The target is a cytochrome c domain-containing protein from Pseudomonadota. The site of interest combines a helical surface with neighbouring loops, one of them rich in proline.

Target sequence: MIQLTPVSAALDTARQAELLYLLKHDCGSCHGMTRKGGLGPPLLPENLRDRPPMFMENTVLDGRPGTPMPPWRGLLTEQEVRWLVEAIRRGEGL

Starting binder, a nanobody numbered sequentially along its chain: EVQLVESGGGLVQAGGSLRLSCVASGIILGLGLLAWYRQPPGNERDWVATILREKTNSADSVKGRFTVSRDNAKNTLYLQMNSLEPEDTATYYCWDLRRQIWGQGTLVTVSS

A model of the two together, with the target as the first chain:
């Protein structure tokens, strides 16, 4: 028996679709539309395997000062960022 | 030709207000992330404020004093700056994240 514990992200399906659209177009503009990199570093699962998820979440929320990566805090909730980071790490939408 | 052009900068006394405009040509400003950055003299470019659809955020140093907004009919991004301080002196740039386009900047000088 495979035990599936639902991820407790209380995001409805419409919001998840919006976040995947954002990932492709807004994150993809810098990180590549297929996440192979561009102005920003690649975001493929193999590129992220050794990075803690919390580091990725904080980078999205707070940005990287001195770079064009802006803080997304206040534009996305922490729950939305956590969901998005999990989606990126599993290669969702590729 | 695709451009972002900032305007509205100038010399202003401390405590004063300015409204910066960023007009896009050759593209339509999308619903993706738009931002204002500023570069104080001799320093790096710092984030000031962002807008994504109806949601905004701003740096702690300007929170409550600066407001970002946009007017899609005029294809323009705005930065309303109130209660200006000498530390706000900088060249202000608008940024379109999806297109990776910066404006050429508008200088704001705040005198005491």
């Amino acid at each position: 028996m495979i035990q599936l514990t639902p991820v407790s992200a209380a995001l409805d399906t419409a919001r998840q679709a919006e976040l995947l659209y954002l990932l492709k177009h807004d994150c993809g503009s810098c990180h590549g539309m297929t996440r192979k990199g561009g102005l920003g570093p690649p975001l493929l699962p193999e590129n992220l395997r050794d990075r803690p998820p919390m580091f990725m979440e904080n980078t999205v929320l707070d940005g990287r000062p001195g770079t064009p990566m802006p803080p997304w805090r206040g534009l996305l909730t922490e729950q939305e960022v956590r969901w998005l980071v999990e989606a990126i790490r599993r290669g969702e939408g590729l | 030709e695709v451009q972002l052009v900032e305007s509205g900068g100038g010399l202003v006394q401390a405590g004063g207000s300015l409204r910066l405009s960023c007009v896009a040509s050759g593209i339509i400003l999308g619903l993706g992330l738009l931002a204002w950055y500023r570069q104080p003299p001799g320093n790096e470019r710092d984030w000031v404020a962002t807008i994504l659809r109806e949601k905004t955020n701003s740096a702690d140093s300007v929170k409550g004093r600066f407001t970002v907004s946009r007017d899609n009919a005029k294809n323009t991004l705005y930065l309303q700056m109130n209660s200006l301080e000498p530390e706000d002196t900088a060249t202000y740039y608008c940024w379109d994240l999806r297109r990776q386009i910066w404006g050429q900047g508008t200088l704001v000088t705040v005198s005491s």

The target's helical part runs from Tyr21 to Cys30, and its loops supply Leu39 and Gly66 through Leu75. None of these binders has been made or assayed, and all structures and binding effects are predictions. Each candidate edits the parent sequence, meaning the best binder so far.

Q: What happens when leucine 52 to glutamate, in CDR2, is combined with arginine 98 to tyrosine, in CDR3?

A: Predicted affinity is much lower, and no reliable complex emerges. In the parent sequence, Leu52 rests on the target's Trp72 and Leu75, while Arg98 forms a salt bridge with its Asp26. Putting an acid on a hydrophobic patch and removing a charge pair could both be costly.

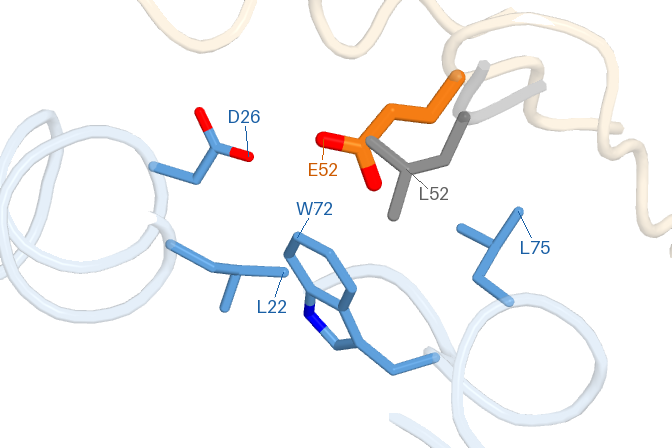
Leucine 52 to glutamate near Leu22, Asp26, Trp72 and Leu75, with the old side chain gray, the new one orange and target residues blue. Only one of the repeated predictions is pictured each time, with dashes for its possible hydrogen bonds; some don't hold up in repeat predictions, and the text doesn't count them.

Q: How does leucine 97 to histidine, in CDR3, fare?

A: It is predicted to bind worse. Leu97 lies against the target's Asp26 and Pro70, and its backbone hydrogen-bonds to Ser29. Histidine retains the Asp26 and Ser29 contacts and adds a hydrogen bond to the Asp26 backbone, but loses Pro70. That nonpolar contact may matter more than the gains here and elsewhere.

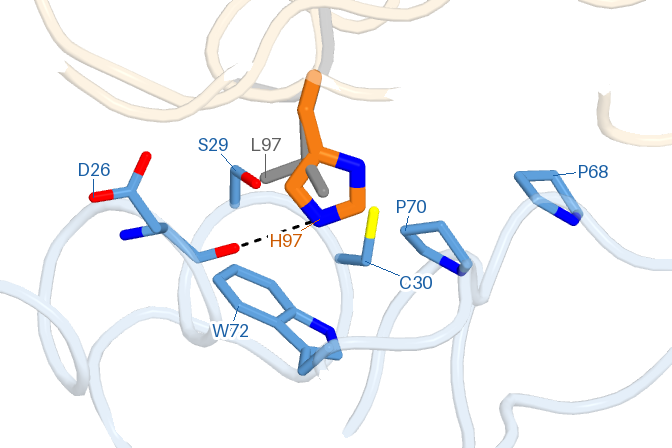
Leucine 97 to histidine, with target Asp26, Ser29, Pro70 and Trp72.

Q: What about leucine 97 to serine together with arginine 98 to leucine?

A: The modelled interaction gets far weaker, with no dependable placement of the binder. Serine is probably too small to span the target's Asp26 and Pro70, and leucine cannot form the salt bridge to Asp26. Their separate costs are unknown.

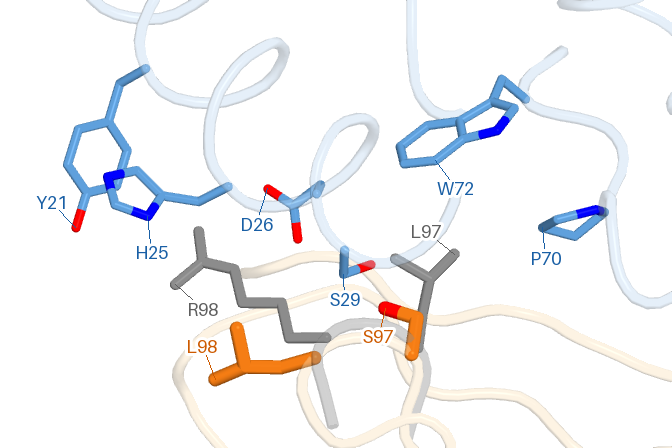
Leucine 97 to serine and arginine 98 to leucine, laid onto the parent's pose near target Asp26, Ser29 and Pro70.

Q: What does arginine 98 to asparagine do alone?

A: This edit is predicted to diminish binding sharply, and the binding mode becomes uncertain. Asparagine is polar but short and neutral, so arginine's reach and positive charge are probably what suit the target's Asp26. Losing Arg98 might by itself account for the earlier paired results.

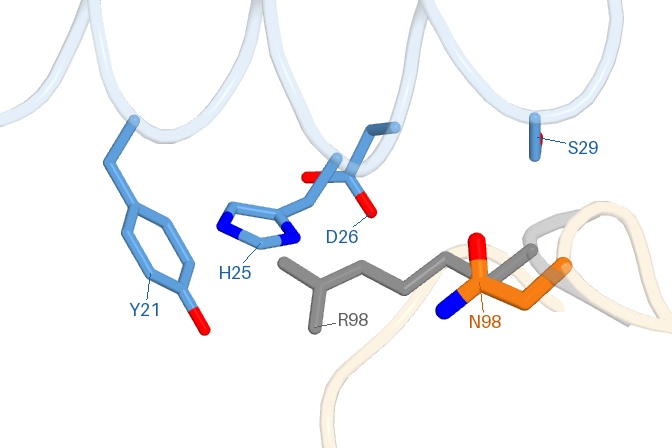
Arginine 98 to asparagine, with target Tyr21, His25, Asp26 and Ser29.

Q: What follows from leucine 33 to tyrosine, in CDR1, plus arginine 98 to tyrosine?

A: The candidate is inferior by the score and has no trustworthy pose. Leu33 sits against the target's Pro70, Trp72 and Leu75, where a large ring might be crowded. Because the salt bridge to Asp26 also goes, the effect of Tyr33 cannot be separated out.

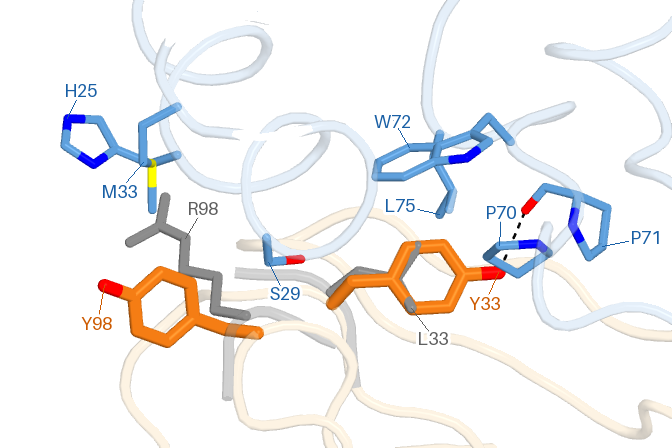
Leucine 33 to tyrosine and arginine 98 to tyrosine, with target His25, Ser29, Pro70, Trp72 and Leu75.

Q: How does the binder respond to asparagine 57 to lysine, in CDR2, with leucine 97 to methionine?

A: Predicted affinity is lower, and the model cannot dock it with confidence. Asn57 hydrogen-bonds to the backbone of the target's Arg73, and lysine would bring like charges together there. Methionine stays nonpolar but lacks the branched shape that Leu97 sets against Asp26 and Pro70. Either edit could be responsible.

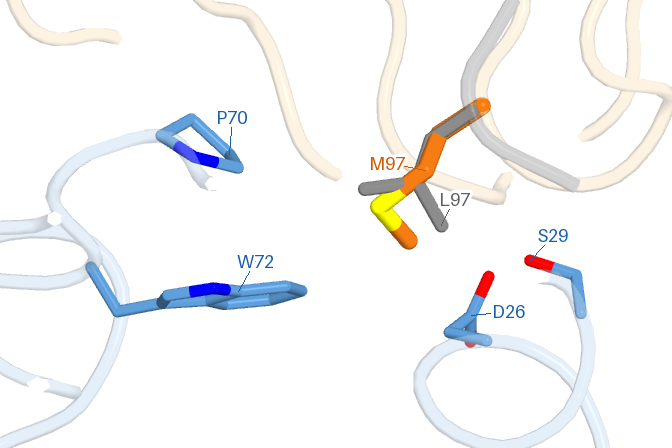
Leucine 97 to methionine, with target Asp26, Ser29, Pro70 and Trp72.

Q: What comes of two CDR2 edits, threonine 50 to phenylalanine and leucine 52 to tyrosine?

A: The pair is predicted to bind worse, leaving the complex poorly defined. Thr50 only grazes the target's Pro70, Pro71 and Leu75, while Leu52 meets Trp72 and Leu75. Two new rings may be too much bulk together, although this says little about either alone.

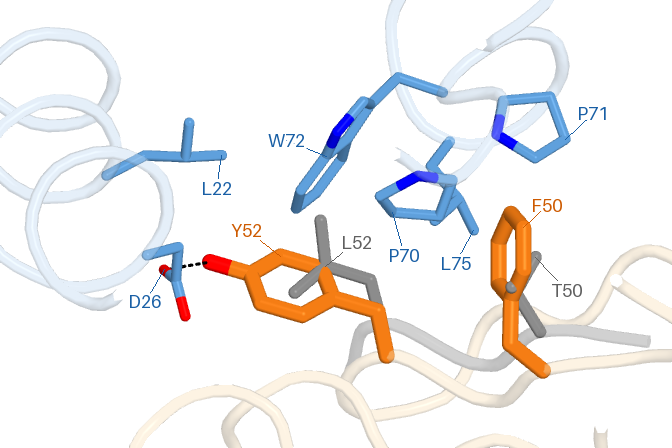
Threonine 50 to phenylalanine and leucine 52 to tyrosine, with target Pro70, Pro71, Trp72 and Leu75.

Q: What is the effect of glutamine 100 to phenylalanine, in CDR3?

A: The modelled interaction gets weaker. Like glutamine, the ring lies against the target's Cys30 and Leu39, and the binder's Trp95 and Leu97 even gain packing on the proline-rich loop. These contacts do not explain the decline.

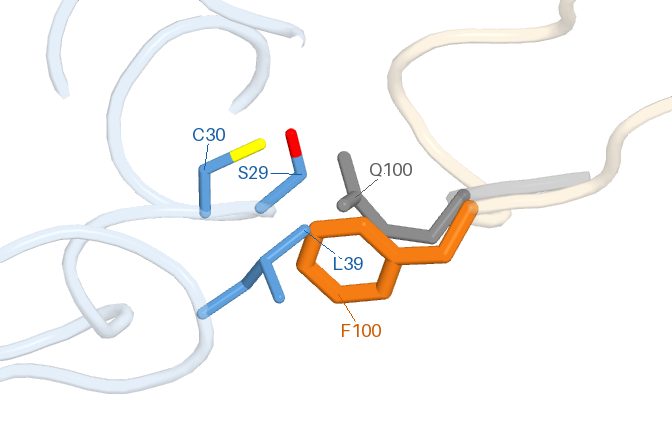
Glutamine 100 to phenylalanine, with target Ser29, Cys30 and Leu39.

Q: How about leucine 52 to proline?

A: It is far inferior by the score, and no convincing pose is found. Proline probably cannot reach the target's Trp72 and Leu75 as leucine does, and its rigid ring may distort CDR2 at this point.

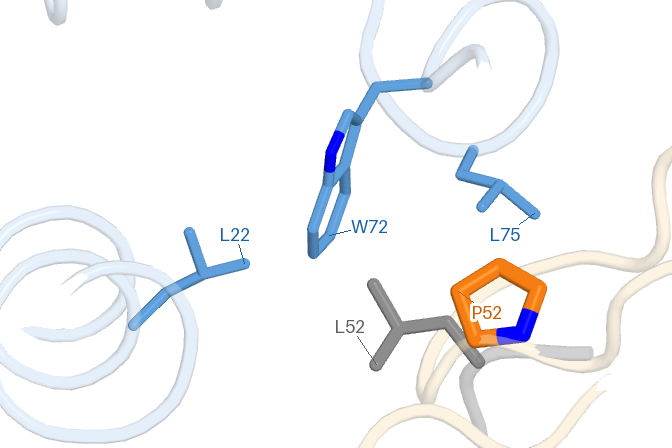
Leucine 52 to proline, laid onto the parent's pose near target Leu22, Trp72 and Leu75.

Q: What does glutamine 100 to lysine do?

A: It is predicted to boost binding, and this candidate becomes the parent sequence. Lysine keeps glutamine's contacts with the target's Cys30 and Leu39, and adds both packing against Ser29 and a hydrogen bond to its backbone. A long carbon chain ending in a positively charged donor seems to suit this spot. The binder's Tyr37 and Trp95 also settle against the target's Pro68.

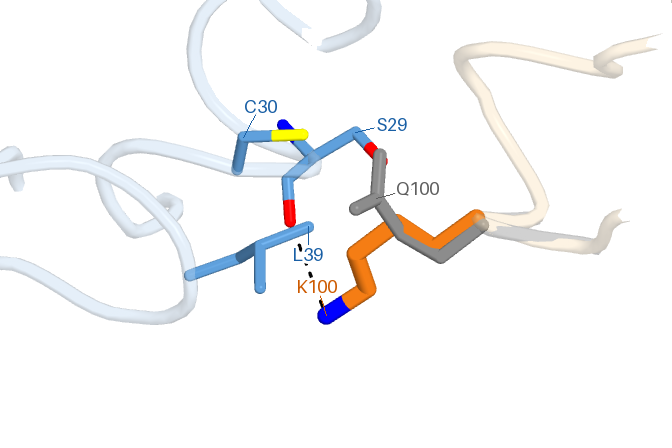
Glutamine 100 to lysine, with target Ser29, Cys30 and Leu39.

Q: With Lys100 in place, what happens with asparagine 57 to glycine?

A: Predicted affinity is essentially unchanged, so the parent sequence keeps Asn57. The hydrogen bond to the backbone of the target's Arg73 disappears, and glycine just brushes Leu75. That bond apparently contributes little.

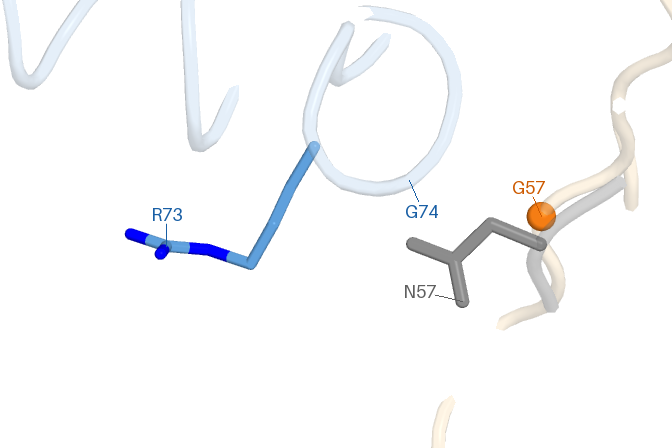
Asparagine 57 to glycine, with target Arg73 and Gly74.

Q: And asparagine 57 to tyrosine alongside arginine 98 to threonine?

A: This candidate is predicted to bind much worse, with no credible docking. Asn57's bond to the target's Arg73 looked dispensable, whereas Arg98 lies against His25, bonds to Ser29 through its backbone and pairs with Asp26. The lost charge is the likelier cause, though tyrosine's bulk could contribute.

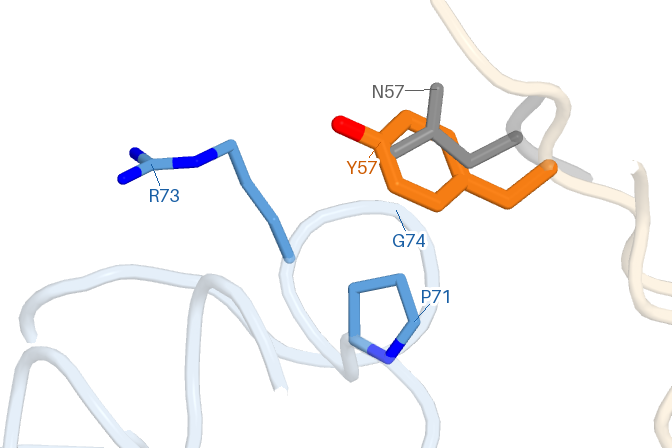
Asparagine 57 to tyrosine, with target Pro71, Arg73 and Gly74.

Q: Where does leucine 97 to threonine leave the binder?

A: Predicted affinity is lower. Threonine retains the contact with the target's Asp26 and the backbone bond to Ser29 but, like histidine, loses Pro70. The binder's Thr50 picks up Pro70 and its Leu33 gains a backbone bond to Asp26, apparently without compensating. Leu33 also parts from the target's Leu75, and Trp102 from Pro68.

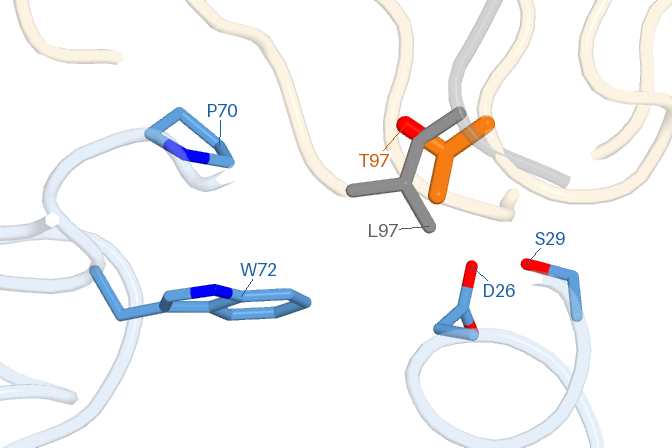
Leucine 97 to threonine, with target Asp26, Ser29, Pro70 and Trp72.

Q: What results from lysine 100 to aspartate?

A: The modelled interaction gets much weaker, and the pose is no longer reliable. Aspartate offers little carbon chain for the target's Cys30 and Leu39, and its side chain cannot donate lysine's hydrogen bond to the Ser29 backbone. Its negative charge may also be unwelcome near backbone oxygens.

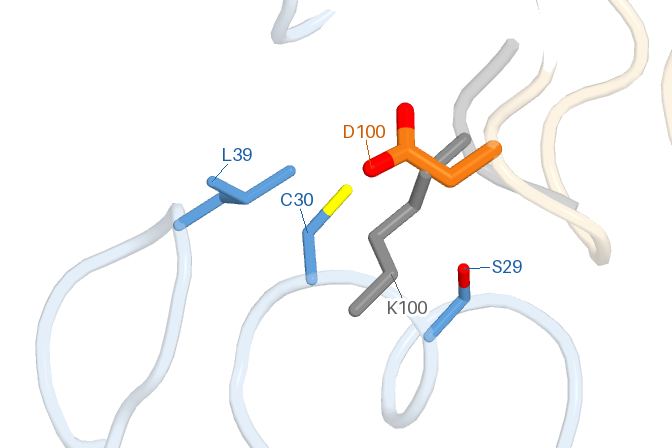
Lysine 100 to aspartate, with target Ser29, Cys30 and Leu39.

Q: What happens when leucine 33 to proline accompanies leucine 52 to tyrosine?

A: The pair is superior by the score, and both edits join Lys100 in the parent sequence. Pro33 keeps the target's Trp72 and trades Pro70 and Leu75 for Asp26. Leu52 had by now been touching only Leu75, whereas Tyr52 covers Leu22, Trp72 and Leu75. The binder's Thr50 and Asn57 gain contacts with the proline-rich loop, while Arg98 loses its packing on Asp26 but keeps the salt bridge.

A compact residue at 33 may make room for a larger one at 52, which would fit the different result with Phe50. Neither edit can be credited alone.

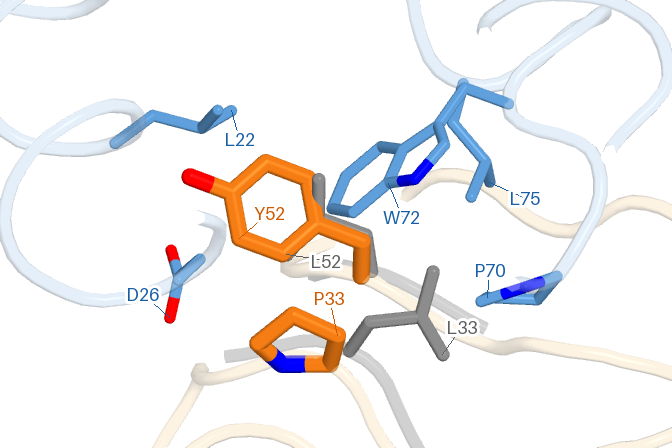
Leucine 33 to proline and leucine 52 to tyrosine, with target Leu22, Asp26, Pro70, Trp72 and Leu75.

Q: How does leucine 97 to phenylalanine fare on this background?

A: It is predicted to diminish binding. The ring preserves the contact with the target's Pro70 and the backbone bond to Ser29 but loses Asp26, and the binder's Tyr37 and Trp102 no longer press against Pro68. Leucine seems to have the shape needed to meet Asp26 and Pro70 at once.

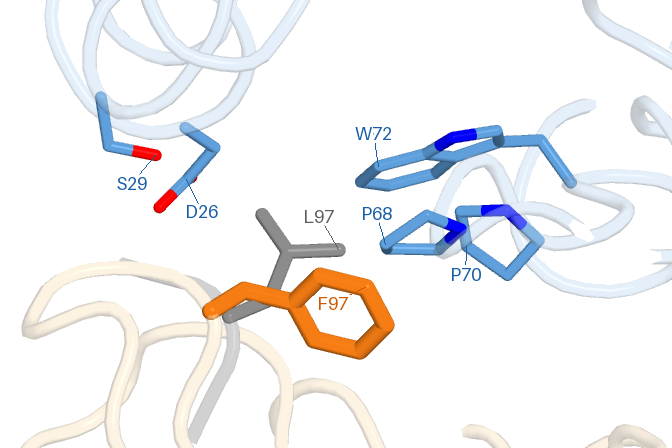
Leucine 97 to phenylalanine, with target Asp26, Ser29, Pro68 and Pro70.

Q: What about tyrosine 52 to arginine with glutamate 54 to aspartate, both in CDR2?

A: Predicted affinity is higher, and both edits are kept. Arg52 gives up the target's Leu75 but still lies along Leu22 and Trp72, and it adds a second salt bridge to Asp26. The binder's Trp47 also gains contact with Pro70. Residue 54 has no consistent target contact before or after, so arginine is the plausible contributor, although the edits were not separated.

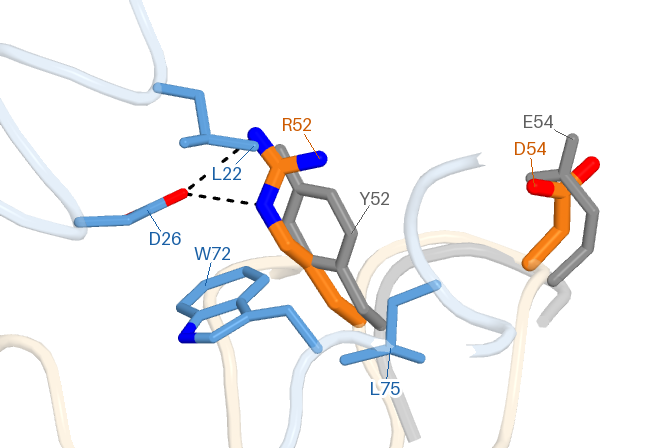
Tyrosine 52 to arginine and glutamate 54 to aspartate, with target Leu22, Asp26, Trp72 and Leu75.

That candidate is the best overall, carrying Pro33, Arg52, Asp54 and Lys100. It has a confidently modelled interface and is predicted to bind far better than the starting nanobody.

Final sequence: EVQLVESGGGLVQAGGSLRLSCVASGIILGLGPLAWYRQPPGNERDWVATIRRDKTNSADSVKGRFTVSRDNAKNTLYLQMNSLEPEDTATYYCWDLRRKIWGQGTLVTVSS

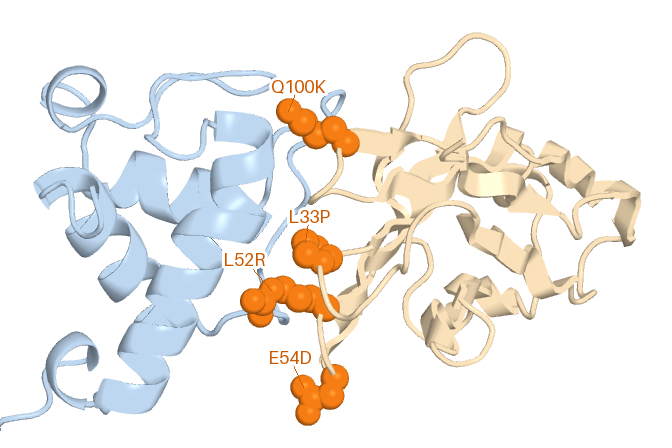
The whole final complex, with the target pale blue, the binder pale orange and side chains that differ from the start as orange spheres.

For this target, the predictions favor positive charge around its Asp26, supplied by the binder's Arg98 and, alongside Pro33, by Arg52, whose long chain also covers Leu22 and Trp72. They favor leucine at binder position 97 to span the target's Asp26 and Pro70, and lysine at 100 to lie over Cys30 and Leu39 while bonding to the Ser29 backbone. The binder's aromatic Tyr37, Trp47, Trp95 and Trp102 cover the target's loop prolines, though none was varied, and position 57 tolerates glycine.

The predictions disfavor replacing Arg98 or Leu97, placing proline at 52, and putting aspartate or phenylalanine at 100. Glutamate at 52 and paired rings at 50 and 52 also look unfavorable, on evidence from combined edits only.